Researcher: The target is an HTH gntR-type domain-containing protein from Streptomyces, with this sequence: MIEIDRDSITPMYVQLASALRERIRRGEIPVGRRIPSHYELEQETGGAVSRRTIKSAIEVLATEGIVQGVQGKGVFVIALPEHPPADPSEGDESAD

The starting design is a 63-residue minibinder: MYQREIAEKIDNRYQEKGLADESFYRRILRDLEEEAEEAREEDDEDFLSFLEVQIEFFREKLQ

Modelled complex:
Amino acid sequence: MIEIDRDSITPMYVQLASALRERIRRGEIPVGRRIPSHYELEQETGGAVSRRTIKSAIEVLATEGIVQGVQGKGVFVIALPEHPPADPSEGDESAD
Amino acid sequence: MYQREIAEKIDNRYQEKGLADESFYRRILRDLEEEAEEAREEDDEDFLSFLEVQIEFFREKLQ
């Protein structure tokens, strides 16, 4: 169950993204597993969020490199959130 | 997009961070095999088929 606070100044899609990120961090949704569908997320929030809000939350996670959508199959966890967003320089690009 | 693209992305991402070791592959396999068992119980053949492709990818990494 995901609690969304409509009275918070934090946008609902950010709240949802945070809830999903935490589940992934805790190993509740393992790497390689599909995250809950749009329908399931609507139910888990008690109908508090629209499909558009869910899509925005997923896009946040995808931008962070945590999930990836697969057409016709759903959205999948591809990495654990290690902590706050990774430093771009951690790619070892400057380590000649 | 091929069905094993997700497994390849996971593998590539963990290799870039130096975290793709035997322990990691065994853990992913165990979690995927459990998920496949759940999909089988739910008669979700489409998802099961997708999971089996991911499982096979990571099994090859342990060989």

Where does it sit?

Modeller: Its three helices cover a patch of target strands and loops that includes nonpolar Val31, Val70, Phe76, Ile78 and Ala79, polar Gln68, and basic Arg33, Arg34 and Lys73. All structures and outcomes here are computed predictions, not measurements. Each variant is made from the best design so far, the current lead, and compared with it.

Researcher: Verdict on I28Q?

Modeller: Detrimental, by prediction. The binder's Ile28, in helix 2, rests against the target's Val31, and with glutamine the complex cannot be placed reliably. A polar amide is probably a poor partner for valine.

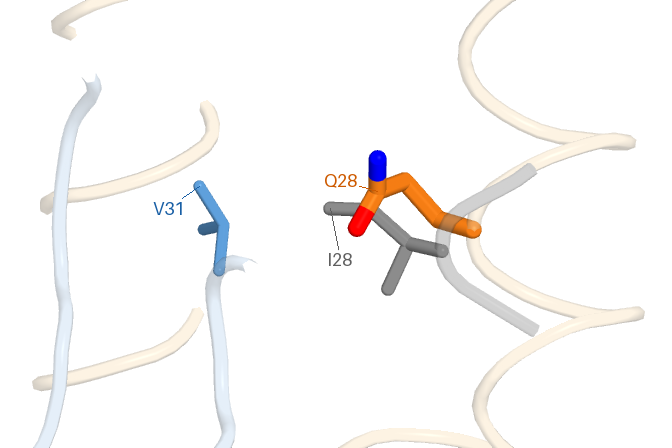
I28Q beside target Val31, with the old side chain gray, the new one orange and target residues blue. The close-ups each come from a single predicted structure, whose polar contacts are dashed; only those that persist from model to model count as bonds in the text.

Researcher: Tell me plainly whether E35M helps or harms binding.

Modeller: It is predicted to harm it. The binder's Glu35, in helix 2, lies against the target's Arg33 and forms a salt bridge with it. Methionine gives up that charge pairing, which may matter in this design, but no dependable binding arrangement emerges to show it. The starting design remains the current lead.

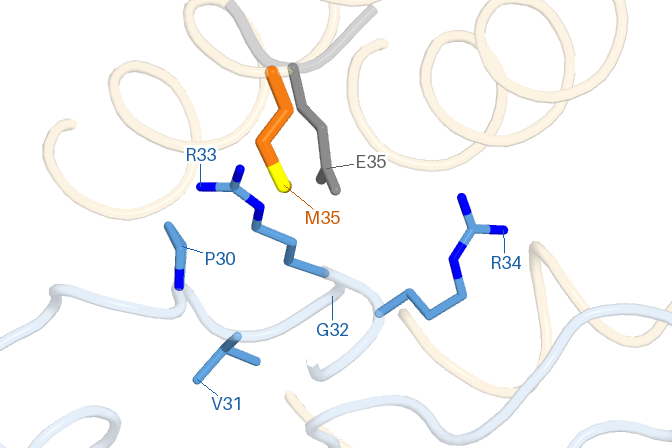
E35M with target Pro30, Val31, Gly32, Arg33 and Arg34.

Researcher: Does Y14H+L19Q weaken the interaction?

Modeller: No, the modelled interaction tightens, and this becomes the current lead. In helix 1, Tyr14 touched the target's Ala79 and hydrogen-bonded to its Leu80 backbone. The smaller histidine drops that bond but touches both Val31 and Ala79. Binder position 19, in a loop, has no lasting target contact either way. Elsewhere, the binder's Glu35 gains a salt bridge to Arg34, while its Ile6 leaves Ile78. Neither substitution can be credited alone.

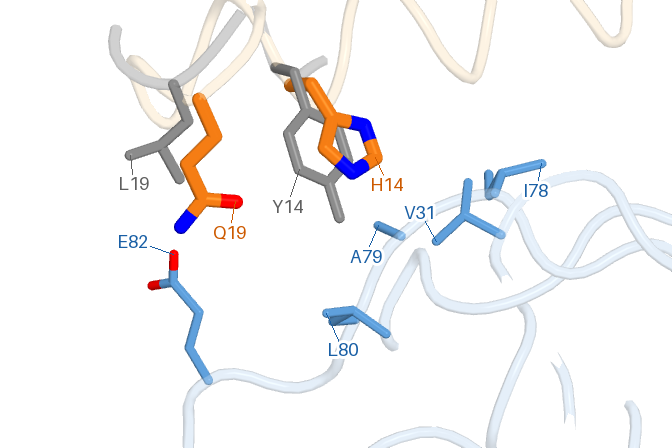
Y14H+L19Q, with target Val31, Ile78, Ala79, Leu80 and Glu82.

Researcher: Choose one label for H14F+I28L: beneficial, detrimental, or neutral.

Modeller: Detrimental, by a large predicted margin. The binder's His14 and Ile28 both touch the target's Val31, and the variant has no reliable docked position. Phenylalanine lacks histidine's polar nitrogens, and leucine branches differently from isoleucine. Either could spoil the fit, although both are nonpolar.

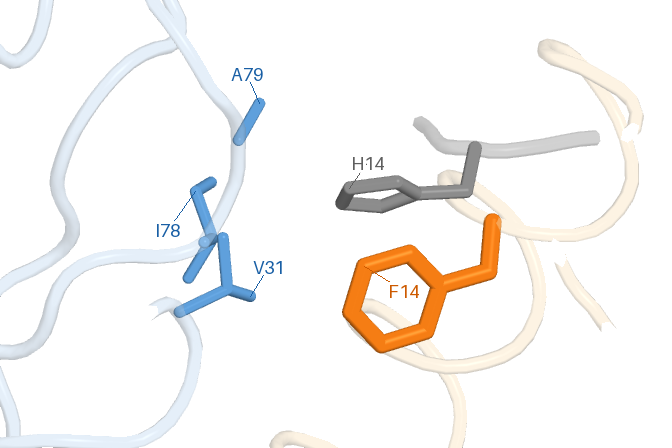
H14F with target Val31, Ile78 and Ala79.

Researcher: Pick the right word for the I10M+E38A variant's binding: stronger or weaker?

Modeller: Much weaker, as predicted. The binder's Ile10, in helix 1, nestles against the target's Val31 and Ile78, while its Glu38, in helix 2, pairs with Arg33. The variant trades a branched side chain for a flexible one and removes a charge. Its placement becomes uncertain, and I cannot separate the two effects.

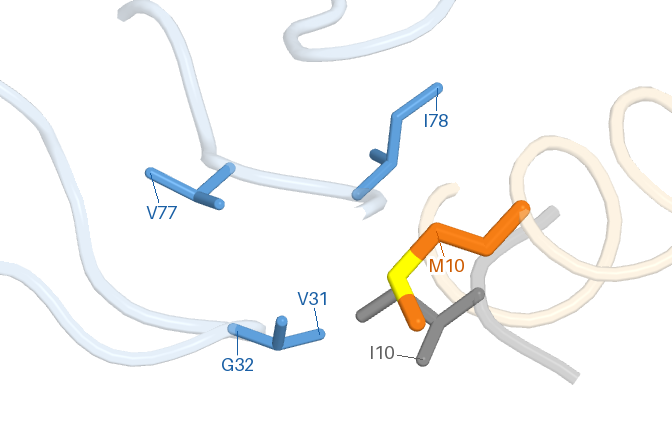
I10M with target Val31, Gly32, Val77 and Ile78.

Researcher: Verdict on D31N?

Modeller: Predicted to be beneficial, so it joins the current lead. The binder's Asn31, in helix 2, keeps aspartate's contacts with the target's Pro30 and Arg33 and adds a hydrogen bond to the Val31 backbone. Its amide can donate a hydrogen bond, which a carboxylate cannot, and that plausibly explains the gain. The binder's Tyr2, Lys9 and Leu32 also pick up contacts with Lys73, Ile78 and Gly32, respectively.

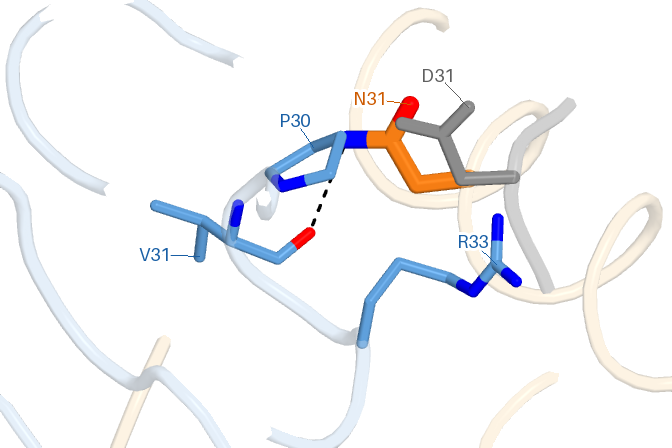
D31N with target Pro30, Val31 and Arg33.

Researcher: Tell me plainly whether K9A helps or harms.

Modeller: It helps in the prediction and is carried forward. The binder's Lys9, in helix 1, hydrogen-bonded to the target's Gln68 and touched Ile78. Alanine keeps only the Ile78 contact, and the binder's Glu34 loses a salt bridge to Arg33. These losses don't explain the gain. Perhaps a small, helix-favoring residue fits better than a long, charged one.

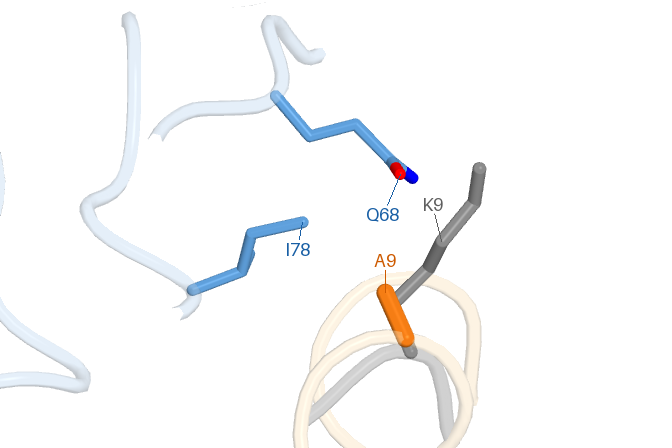
K9A with target Gln68 and Ile78.

Researcher: Does F50Q weaken the interaction?

Modeller: Yes, the predicted interaction weakens sharply. The binder's Phe50, in helix 3, lies against the target's Val70, Lys73 and Phe76. With glutamine there is no trustworthy model of the complex, suggesting that this patch needs the broad nonpolar face of the ring.

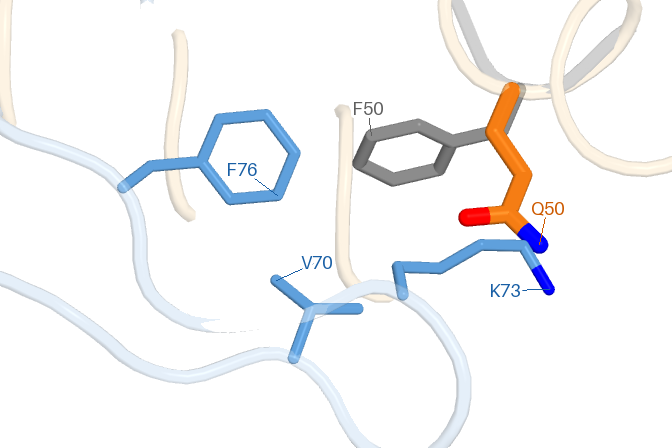
F50Q laid onto the earlier design's pose, with target Val70, Lys73 and Phe76.

Researcher: Which label fits E5D: beneficial, detrimental, or neutral?

Modeller: Detrimental, as computed. In the current lead, Glu5 in helix 1 hydrogen-bonds to the target's Gln68. Aspartate has the same charge but is one carbon shorter and only grazes Gln68, so lost reach is a likely cause.

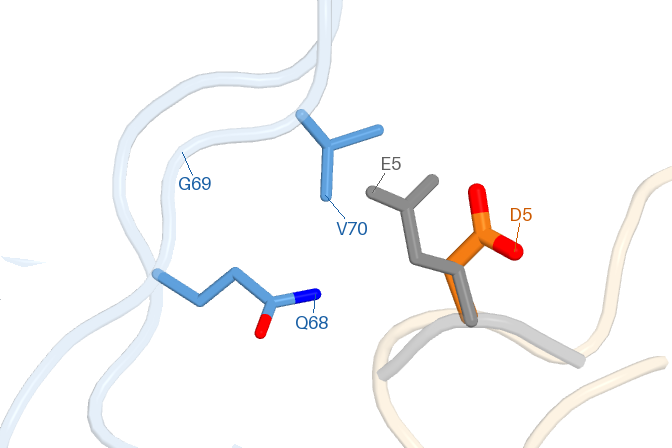
E5D with target Gln68, Gly69 and Val70.

Researcher: Is binding stronger or weaker with L32Q+E38R?

Modeller: Weaker, in the model. The binder's Leu32, in helix 2, sits against the target's Gly32, and glutamine replaces that packing with a hydrogen bond to the Gly32 backbone. At binder position 38, arginine loses the salt bridge to Arg33 and finds no stable partner. Like charges may repel there, though either substitution could be responsible.

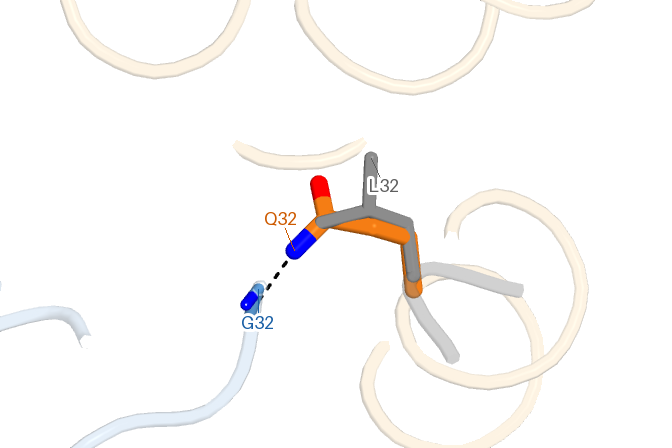
L32Q with target Gly32.

Researcher: Verdict on E34D+F50S?

Modeller: Strongly detrimental, by prediction. The binder's Glu34, in helix 2, only brushes the target's Arg33, whereas its Phe50 covers Val70, Lys73 and Phe76. The variant cannot be positioned with confidence. Given F50Q, I suspect the small, polar serine, but E34D is not cleared.

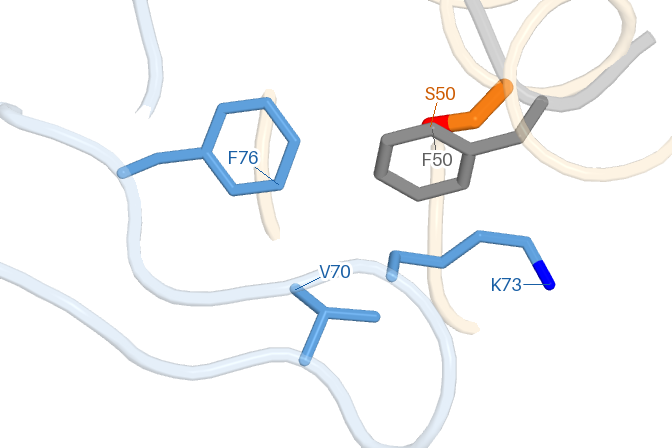
F50S laid onto the earlier design's pose, with target Val70, Lys73 and Phe76.

Researcher: Plainly, does A9R help or harm?

Modeller: It harms predicted binding, so alanine stays. Arginine keeps the contact with the target's Ile78 and restores a hydrogen bond to Gln68, while the binder's Tyr2 loses touch with Lys73. Both lysine and arginine reach Gln68 yet trail alanine, so that bond apparently doesn't repay the cost of a long, basic side chain.

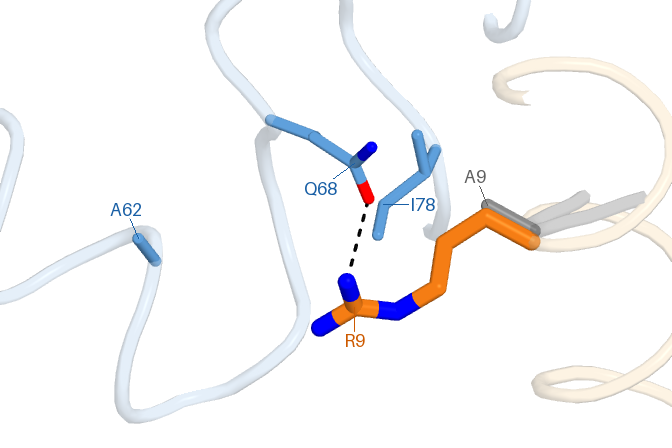
A9R with target Ala62, Gln68 and Ile78.

Researcher: Does I28A+F50L weaken the interaction?

Modeller: Yes, greatly, according to the prediction. Alanine shrinks the binder side chain facing the target's Val31, and leucine replaces the ring facing Val70, Lys73 and Phe76. No reliable complex results. Nonpolar character alone seems insufficient at one or both positions; size and shape probably count too.

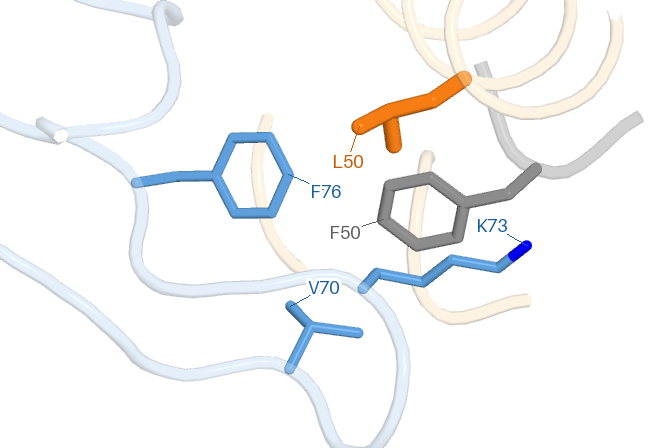
F50L with target Val70, Lys73 and Phe76.

Researcher: Choose one label for R13K: beneficial, detrimental, or neutral.

Modeller: Neutral in the prediction, so the current lead keeps arginine. The binder's Arg13, in helix 1, hydrogen-bonds to the target's Gly65 backbone and leans on Ala79. Lysine touches both without that bond, suggesting that either long, basic side chain serves.

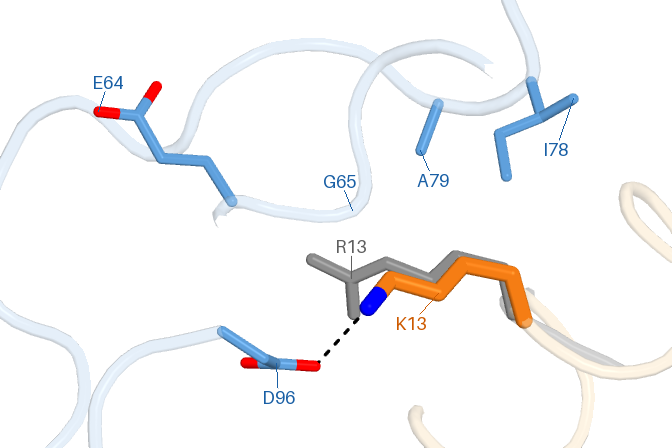
R13K with target Glu64, Gly65, Ile78, Ala79 and Asp96.

Researcher: Pick the word for binding with E35K: stronger or weaker?

Modeller: Far weaker, as modelled. The binder's Glu35 forms salt bridges with the target's Arg33 and Arg34. Lysine would put a positive charge beside both, and repulsion is a plausible reason why the variant has no well-defined placement.

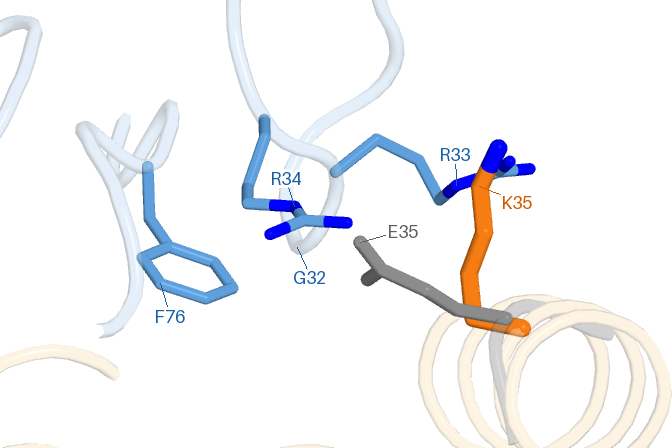
E35K laid onto the earlier design's pose, with target Gly32, Arg33, Arg34 and Phe76.

Researcher: Verdict on E35M+E42A?

Modeller: Beneficial, by prediction, and it becomes the current lead. The binder's Met35 gives up the salt bridges but stays against the target's Arg33 and reaches Phe76, so nonpolar packing may compensate. Binder position 42, in helix 2, makes no persistent target contact before or after. E35M alone set the starting design back, so the difference could come from E42A or from the substitutions adopted since.

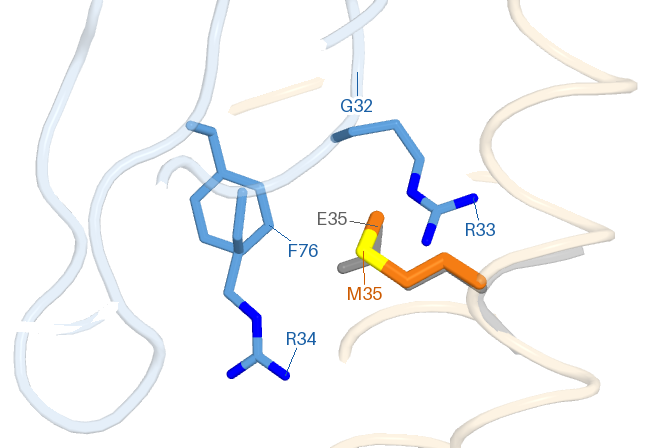
E35M with target Gly32, Arg33, Arg34 and Phe76.

Researcher: Tell me plainly whether A9R+F47D helps or harms.

Modeller: It is expected to harm binding. The binder's Phe47, in helix 3, contacts the target's Arg34, Lys73 and Phe76; aspartate trades all that for a salt bridge to Arg34. The binder's Arg9 again bonds to Gln68, and its Tyr2 again leaves Lys73. Contacts gained by binder Glu5, Lys17 and Asn31, with Gln68, Glu82 and Pro30 respectively, don't make up the difference. Losing the ring may hurt, but A9R was already unfavorable alone.

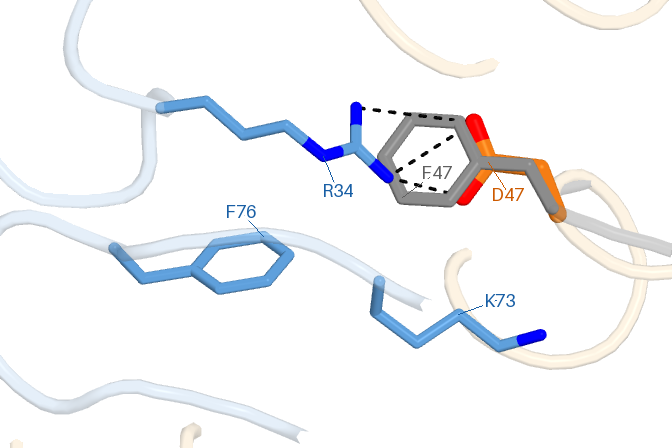
F47D with target Arg34, Lys73 and Phe76.

Researcher: Does I28Q weaken the interaction in the current lead?

Modeller: Yes, the computed interaction weakens. This time the binder's Gln28 does stay against the target's Val31, and its Glu5 gains a contact with Val70. However, its Leu32 comes away from Gly32 and its Met35 from Phe76. Isoleucine may help seat helix 2, and it is retained.

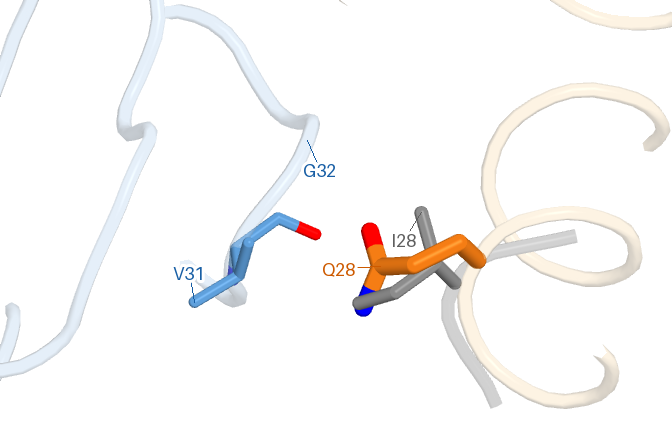
I28Q with target Val31 and Gly32.

Researcher: Which design is best overall?

Modeller: The one carrying K9A+Y14H+L19Q+D31N+E35M+E42A. Its interface is confidently modelled, and it is predicted to bind far better than the starting design.

Its sequence is: MYQREIAEAIDNRHQEKGQADESFYRRILRNLEEMAEEAREADDEDFLSFLEVQIEFFREKLQ

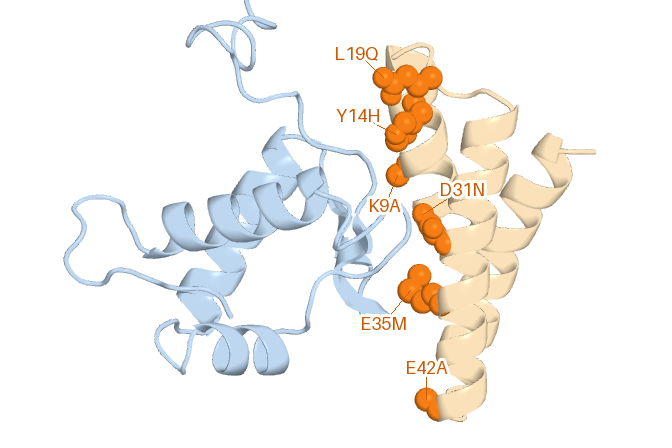
The final complex, with the target pale blue, the binder pale orange and side chains that differ from the start as orange spheres.

Researcher: What does this target want from a binder?

Modeller: The predictions favor nonpolar cover for two patches. At the target's Val70, Lys73 and Phe76, that means an aromatic ring at binder position 50, flanked by Ile6 and Phe47. At the target's Val31 and Ile78, it means branched isoleucines at binder positions 10 and 28. The evidence is most direct for Phe50 and Ile28, since Ile10 and Phe47 change only in pairs and Ile6 is untested.

Around these, the predictions favor a small residue at binder position 9, a long acid at 5, arginine or lysine at 13, and asparagine at 31 to bond with the target's backbone. Histidine at 14 and methionine at 35 belong to favorable pairs, with methionine depending on its context. In the final model, the binder's Glu38 and Asp46 pair with the target's Arg33 and Lys73.

The predictions argue against polar replacements at binder positions 28 and 50, long basic side chains at 9, and positive charge facing the target's Arg33 and Arg34. A new hydrogen bond or salt bridge is no guarantee of a gain, especially when it displaces nonpolar packing.